# Fitting a minibinder to shikimate kinase

This site on shikimate kinase from Lentisphaerota posed a mixed chemical problem. Small nonpolar side chains lay among charged ones on its helices, beside loops with exposed backbone. A binder had to cover the nonpolar surface while compensating any polar groups it cut off from water.

Target sequence: MKTSSRKNITLCGIKHAGKTSAAKALSALTGMPFADSDDALKELYCKETGTDLTVRAIFQTLGESGFRQLEVRALRDLFSGNECMIIALGGGVLSNPFLTEEDRKNFGFLCCLDVQDEVAYQRIIQNGLPPFLKDKPDPFQALCEMNRSRREMFREYADFIVEIGDAGEATPEKTAEKILAAYEENK

Starting binder, 67 residues long: SIIEELREEFEEIKDSLWDAFANYAQENLYPKKATLEQRKKAVAKFGAFIEELEKEFEKFIEELEKQ

A model of the two together, with the target as the first chain:
């Protein structure tokens, strides 16, 4: 059975996959408004506590369980709106244990940006190793293992996977056009 | 390092430019005003501009690294 109702288009991907810029390009292509789940999380935290913190600081303050609960509440705020949106998901959202099946349905057309580990690592080291890698005896292998788990989640949940290879072709506009084409084919 | 700081700043600039363009598109190229083809053309043109900025930035970084 097919419906003609609009759905959210939700982007996930590993850090440095260009997810946010691709989502903004897709917003411009479709006319759908853009939201970032990390921004929604920060706004909710600030509203409840009066404190304007980074996502990293909020995670450090609340711990993983508290952060993941806040993350789901922020997503539900986005889902409660009247308009279908382009949503860029923060890292780790797909594995959030507090997501329900109803929450997952509200992602609508879920697109995951998959970046080869070598490409992702080169992008990360250009900006300096993040704390979760600094103390690892083999930072590249640690990244690979983390991304393997994320790719398993992509295969389980995504409606479409954008492959971003070492060809250096992953511009936001090209990624957005691929997503739009896949979305149109799945109407 | 200073090179790493410049790269971080450049990434932030690119993100900010995409945000400004997306806001422009929401106000000036929304579906009732602009066709899909007009929006595709605008996005491609803006993307090409960003790609040119990336090329110029990398040339600048290469010159710094030669010193």
């Amino acid at each position: 059975m097919k419906t003609s109702s609009r759905k959210n288009i939700t982007l996930c991907g590993i850090k440095h996959a260009g997810k946010t810029s691709a989502a903004k390009a897709l917003s411009a292509l479709t006319g759908m408004p853009f939201a970032d789940s990390d921004d929604a999380l920060k706004e909710l935290y600030c509203k409840e506590t009066g404190t304007d913190l980074t996502v990293r600081a909020i995670f450090q303050t609340l711990g993983e369980s508290g952060f993941r609960q806040l993350e789901v509440r922020a997503l539900r705020d986005l889902f409660s709106g009247n308009e279908c949106m382009i949503i860029a998901l923060g890292g780790g959202v797909l594995s959030n244990p507090f997501l329900t099946e109803e929450d997952r349905k509200n992602f609508g057309f879920l697109c995951c940006l998959d970046v080869q580990d070598e490409v992702a690592y080169q992008r990360i080291i250009q900006n300096g190793l993040p704390p979760f890698l600094k103390d690892k005896p083999d930072p590249f292998q640690a990244l690979c293992e983390m991304n393997r788990s994320r790719r398993e989640m992509f295969r389980e949940y995504a409606d479409f996977i954008v492959e971003i290879g070492d060809a250096g072709e992953a511009t936001p506009e090209k990624t957005a056009e691929k997503i739009l084409a896949a979305y149109e084919e799945n109407k | 390092s200073i090179i790493e700081e410049l790269r971080e700043e450049f990434e932030e600039i690119k993100d900010s430019l995409w945000d400004a363009f997306a806001n422009y598109a929401q106000e000036n190229l929304y579906p009732k005003k602009a066709t899909l083809e007009q929006r595709k053309k605008a996005v491609a043109k803006f993307g090409a501009f960003i790609e040119e900025l990336e090329k110029e930035f990398e040339k600048f970084i290469e010159e710094l690294e030669k010193q």

Structures and outcomes alike were computed rather than measured, so every verdict on binding is a prediction from a modelled interface. Each mutant was compared with its parent, the best design up to that point. Residues belong to the binder unless marked as the target's.

Mutant 1. F21W+R39F+E51P altered both helices. F21 had rested on target A28, E51 on target T171, and R39 on target L29, whose backbone it also hydrogen-bonded. Incorporating these replacements was predicted to reduce affinity greatly, and the parent stayed. No reliable bound arrangement emerged. Proline can break a helix and a phenyl ring cannot supply arginine's hydrogen bond, so either may have contributed.

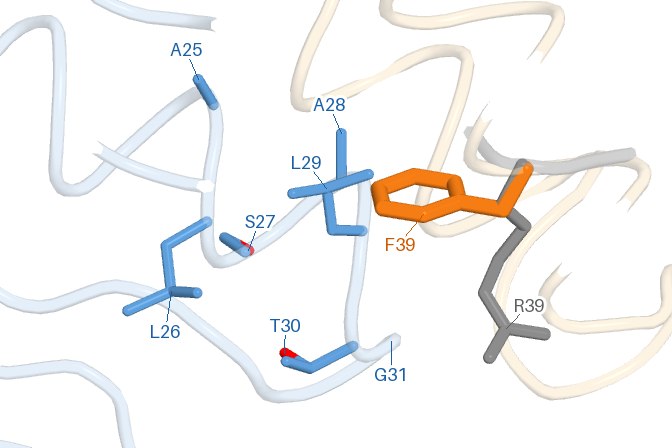
R39F overlaid on the parent's pose near target A28, L29 and T30, with the old side chain gray, the new one orange and target residues blue. Dashes in these pictures mark polar contacts in a single prediction; the discussion ignores those that don't recur across predictions.

Mutant 2. In E8R+A48E+E51L, E8 and A48 had only grazed target N127 and E173, respectively, while E51 had lain against target T171, near the like charge of target E173. In our computational screen, binding was predicted to be about unchanged, so the parent remained. R8 hydrogen-bonded to the backbone of target N127, and L51 still met target T171. Gains were perhaps offset by losses, including Q26's bond to the backbone of target M32.

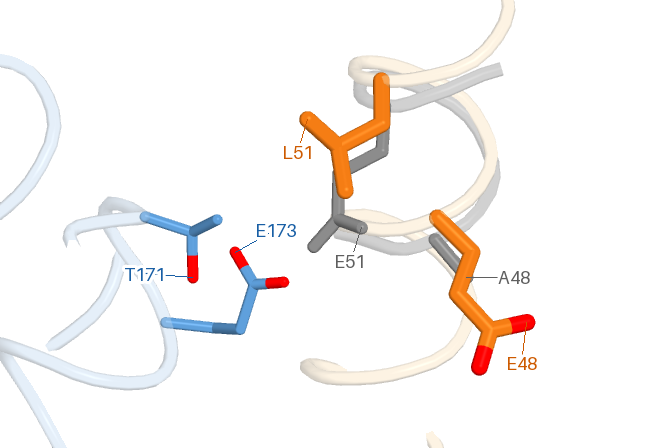
E51L+A48E beside target T171 and E173.

Mutant 3. Q26R+R39F+A48K changed the peripheral A48 and two hydrogen-bonding residues: Q26 had engaged target S27 and the backbone of target M32, and R39 the backbone of target L29. Predicted binding went down sharply, and the mutant was dropped. The binder could not be placed with confidence, possibly because both polar attachments were disturbed at once.

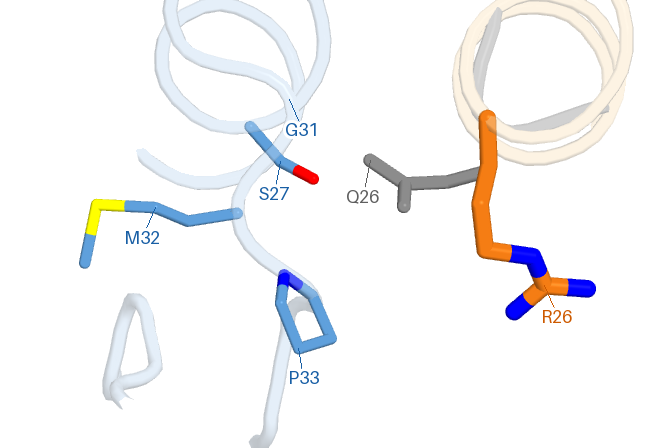
Q26R overlaid on the parent's pose near target S27, G31, M32 and P33.

Mutant 4. L36I+R39L+A48S replaced R39, the partner of target L29, along with L36, which had brushed target L29 and L180, and A48, near target E173. Incorporating them was expected to cost much affinity, so none was kept. Again there was no dependable complex. Leucine offered nonpolar surface, but presumably could not make up for arginine's backbone bond.

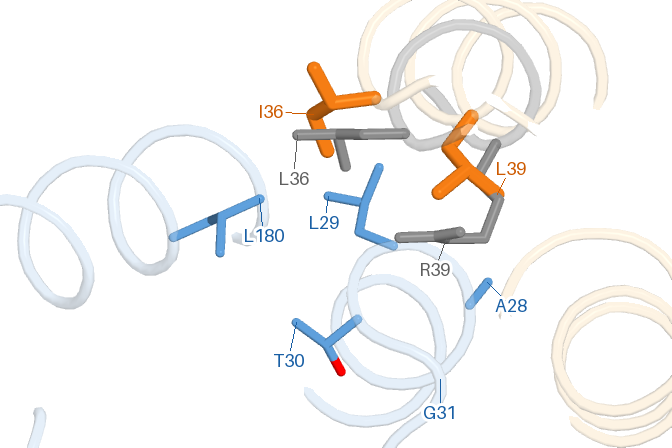
R39L+L36I near target A28, L29 and L180.

Mutant 5. D15S+W18P+A48M changed D15, hydrogen-bonded to target S21, the marginal A48, and W18, which had spread across target S21, K24, A25 and P172. The screen predicted far weaker binding, and the parent stood. No convincing pose remained. W18P was the likeliest cause, since it removed a broad ring and put proline inside a helix, but it was not tested alone.

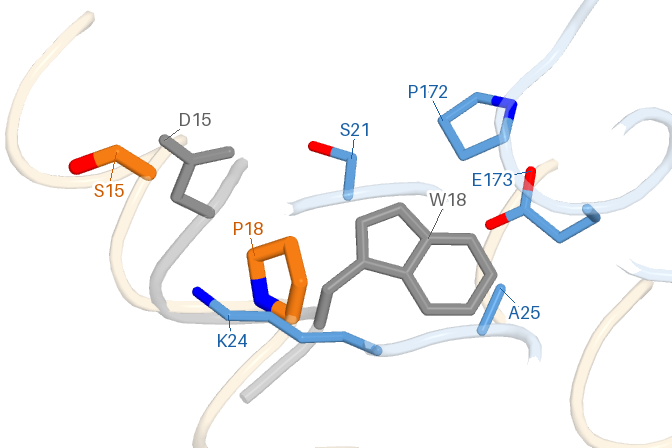
W18P+D15S near target S21, K24, A25 and P172.

Mutant 6. Y30V replaced a tyrosine that had made no lasting contact with the target. Predicted binding went up, and this mutant became the parent. V30 settled against target G31, while P31 lost that contact and Q26 lost its bond to target S27. Glycine leaves the backbone accessible, and a compact nonpolar side chain probably fitted it more readily than tyrosine had.

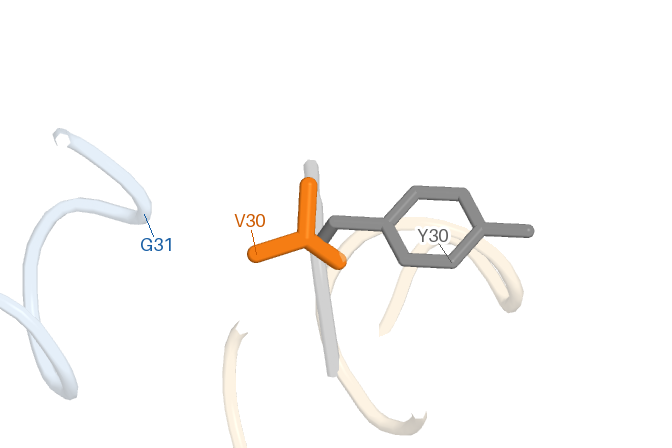
Y30V beside target G31.

Mutant 7. Before D19L+R39Q+E51G, D19 had leaned on target K24, R39 had bonded to target L29, and E51 had skimmed target T171. Incorporating the three was predicted to reduce affinity, and they were discarded. L19 and Q39 touched the same partners, but the hydrogen bond to the backbone of target L29 disappeared. Glutamine may have been too short, and G51, now out of contact, may have loosened its helix.

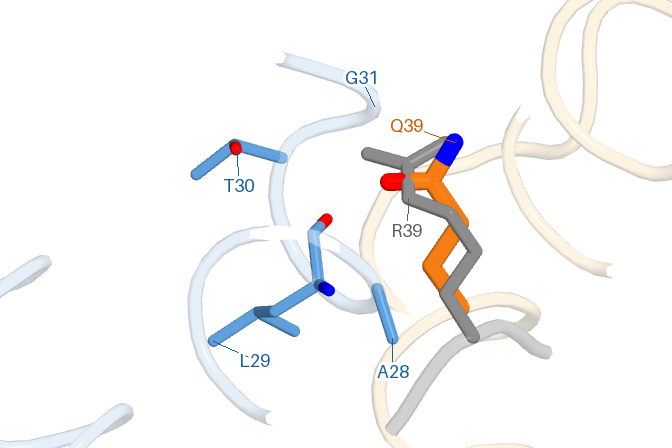
R39Q near target A28, L29, T30 and G31.

Mutant 8. K33R+R39I+K40Q replaced a loop lysine with no stable partner and two residues that had pressed on target L29. In the screen, it was predicted to weaken binding severely and was set aside. The complex could not be modelled confidently. Every mutant lacking R39 had fared worse, suggesting that its backbone bond mattered, although other replacements always accompanied its loss.

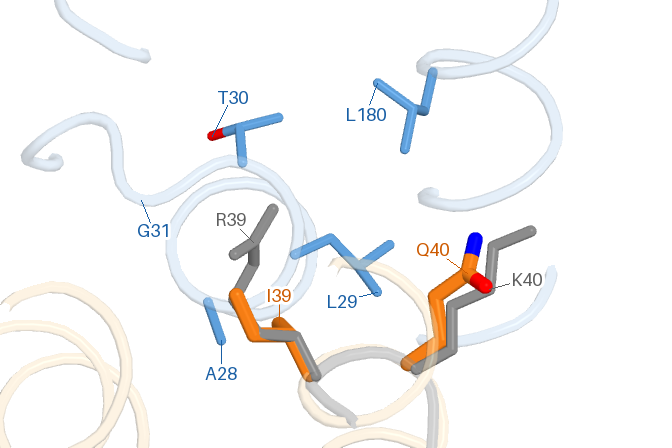
R39I+K40Q overlaid on the parent's pose near target L29, T30 and L180.

Mutant 9. A22V+N23K+G47V enlarged A22, which had touched target K24, and two residues without persistent contacts. Modelled binding rose greatly, and all three were carried forward. V22 stayed on target K24, V47 reached target P172 and E173, and K23 remained free. Elsewhere, K40 gained target E177 and V43 gained target A25, though D15 lost its bond to target S21. Valine at 47 plausibly filled a gap and steadied the helix relative to glycine, but its share was not isolated.

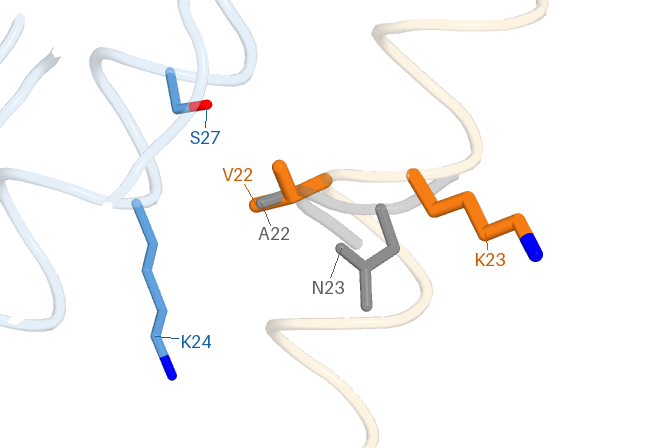
A22V+N23K near target K24 and S27.

Mutant 10. A44K lengthened a residue that had scarcely reached target E173. Incorporating it was predicted to leave affinity about the same, and alanine stayed. K44 lay against that glutamate without forming a salt bridge. Nearby opposite charges may gain little when water already solvates both.

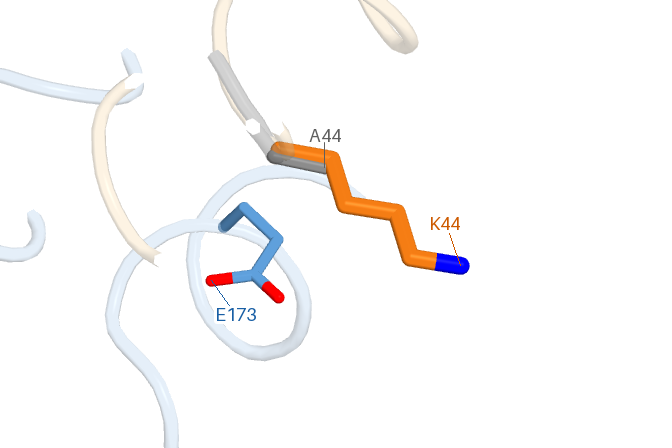
A44K beside target E173.

Mutant 11. In D19E+V30W+A44Y, D19 had formed a salt bridge with target K24, V30 had covered target G31, and A44 had grazed target E173. The screen predicted much weaker binding, so the parent was retained. W30 contacted target T30 and G31, and Y44 hydrogen-bonded to target E177, but E19 lost the salt bridge. The longer acid may have misplaced its charge, or the large rings may have strained the fit.

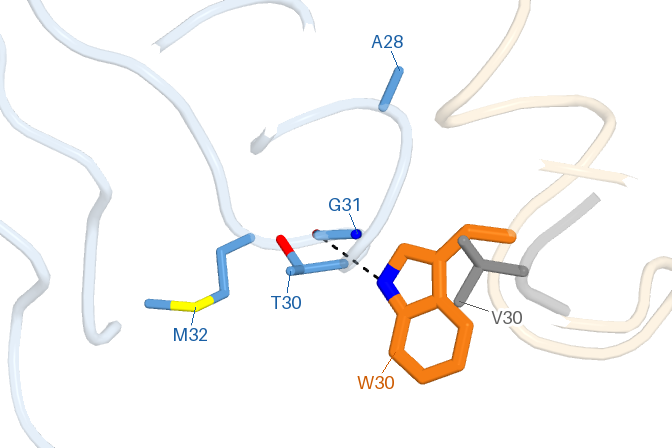
V30W near target A28, T30, G31 and M32.

Mutant 12. E51Q neutralized a residue in faint contact with target T171. Predicted binding stayed roughly put, and the parent was unchanged. Q51 touched that threonine just as lightly, suggesting that charge mattered little at this edge.

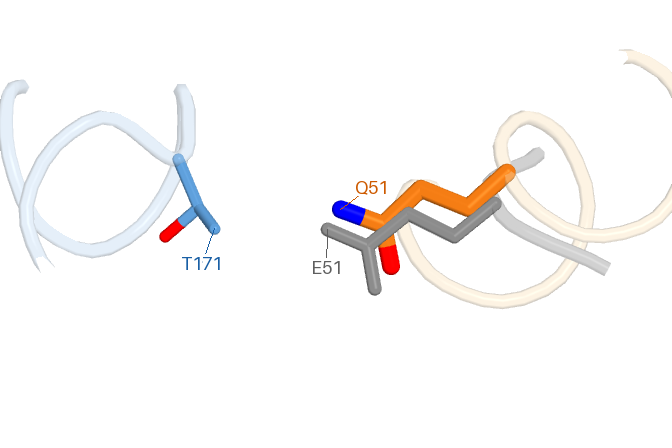
E51Q beside target T171.

Mutant 13. K40T shortened a side chain that had spanned target L29 and E177. Incorporating it was predicted to lower affinity, so lysine remained. T40 reached only target E177. Threonine probably covered too little surface, and its branching also suits helices less well.

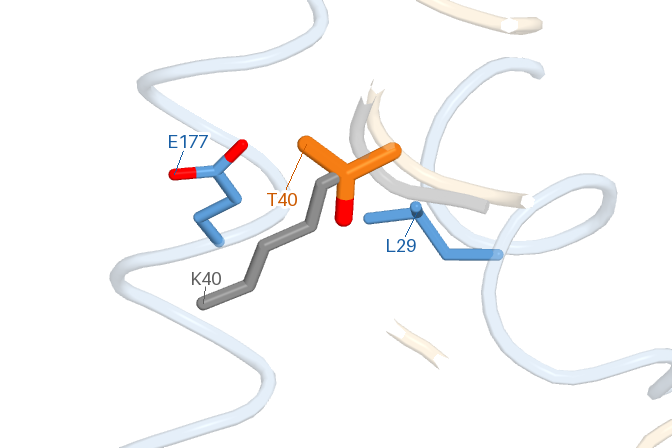
K40T near target L29 and E177.

Mutant 14. Before D15S+S16G+Q26H, D15 had brushed target K24, S16 had lacked a steady partner, and Q26 had bonded to target S27 and the backbone of target M32. The screen predicted stronger binding, making this the new parent. H26 gave up target M32 but hydrogen-bonded to both the side chain and backbone of target S27, while S15 and G16 added no contacts. The rigid ring may have suited that serine, though the credit belonged to the set.

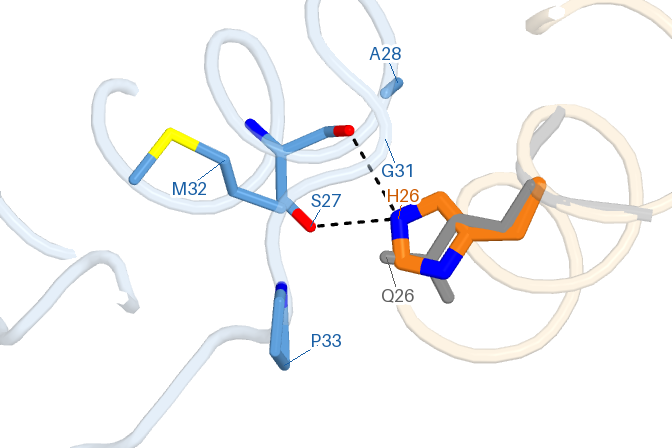
Q26H near target S27, G31 and M32.

Mutant 15. V30L+K33G+K40F changed V30, on target G31, the unengaged K33, and K40, on target L29 and E177. Computed binding went up, and the replacements were kept. L30 covered target T30 and G31, F40 lay against target E173 and E177, and G33 stayed clear. L36 gained target L180, while R39 stopped packing against target L29 but retained its hydrogen bond. Broader nonpolar coverage probably helped, although a more flexible loop could also have contributed.

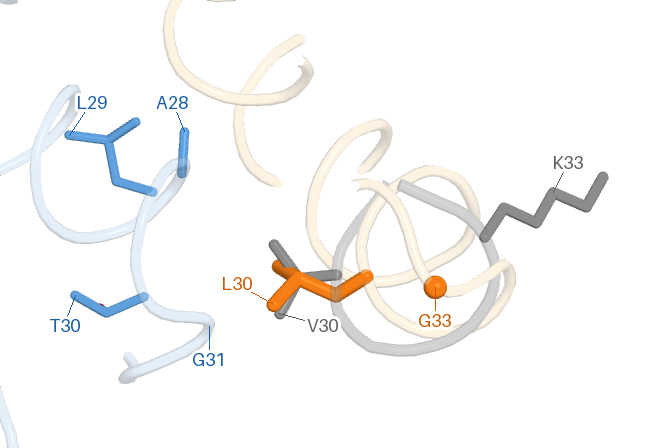
V30L+K33G near target L29, T30 and G31.

The best design was mutant 15, which carried D15S+S16G+A22V+N23K+Q26H+Y30L+K33G+K40F+G47V. It was predicted to bind far better than the starting design, with a confidently modelled interface.

Final sequence: SIIEELREEFEEIKSGLWDAFVKYAHENLLPKGATLEQRFKAVAKFVAFIEELEKEFEKFIEELEKQ

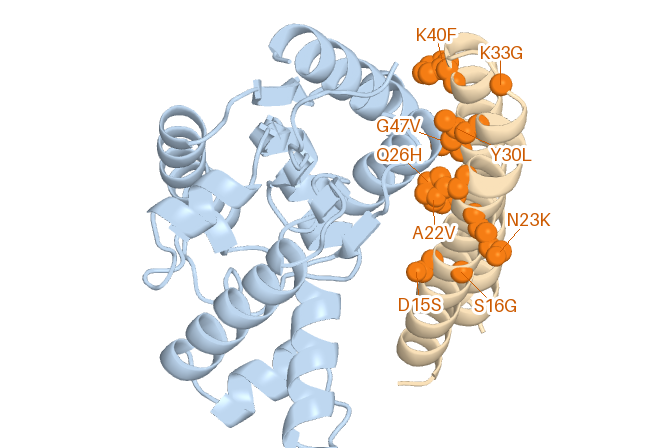
The final complex, with the target pale blue, the binder pale orange and side chains that differ from the start as orange spheres.

The predictions favored broad nonpolar contact supported by a few well-placed polar groups. On the first helix, that meant a large ring at 18 across target S21, K24, A25 and P172, with F21 and A25 on target A28, valine at 22 on target K24, and an aliphatic residue at 30 over target G31. On the second, it meant leucine at 36 on target L180, a large side chain at 40 along target E177, and valines at 43 and 47 around target E173. The favored polar groups were arginine at 39 for the backbone of target L29, histidine at 26 for target S27, and aspartate at 19 for target K24, which S15 also bonded in the final model.

The predictions argued against threonine at 40 and, from combined replacements only, against losing R39 or W18, putting proline in a helix, or pairing a longer acid at 19 with bulky rings at 30 and 44. Changing the charge at 44 or 51 offered no clear predicted gain.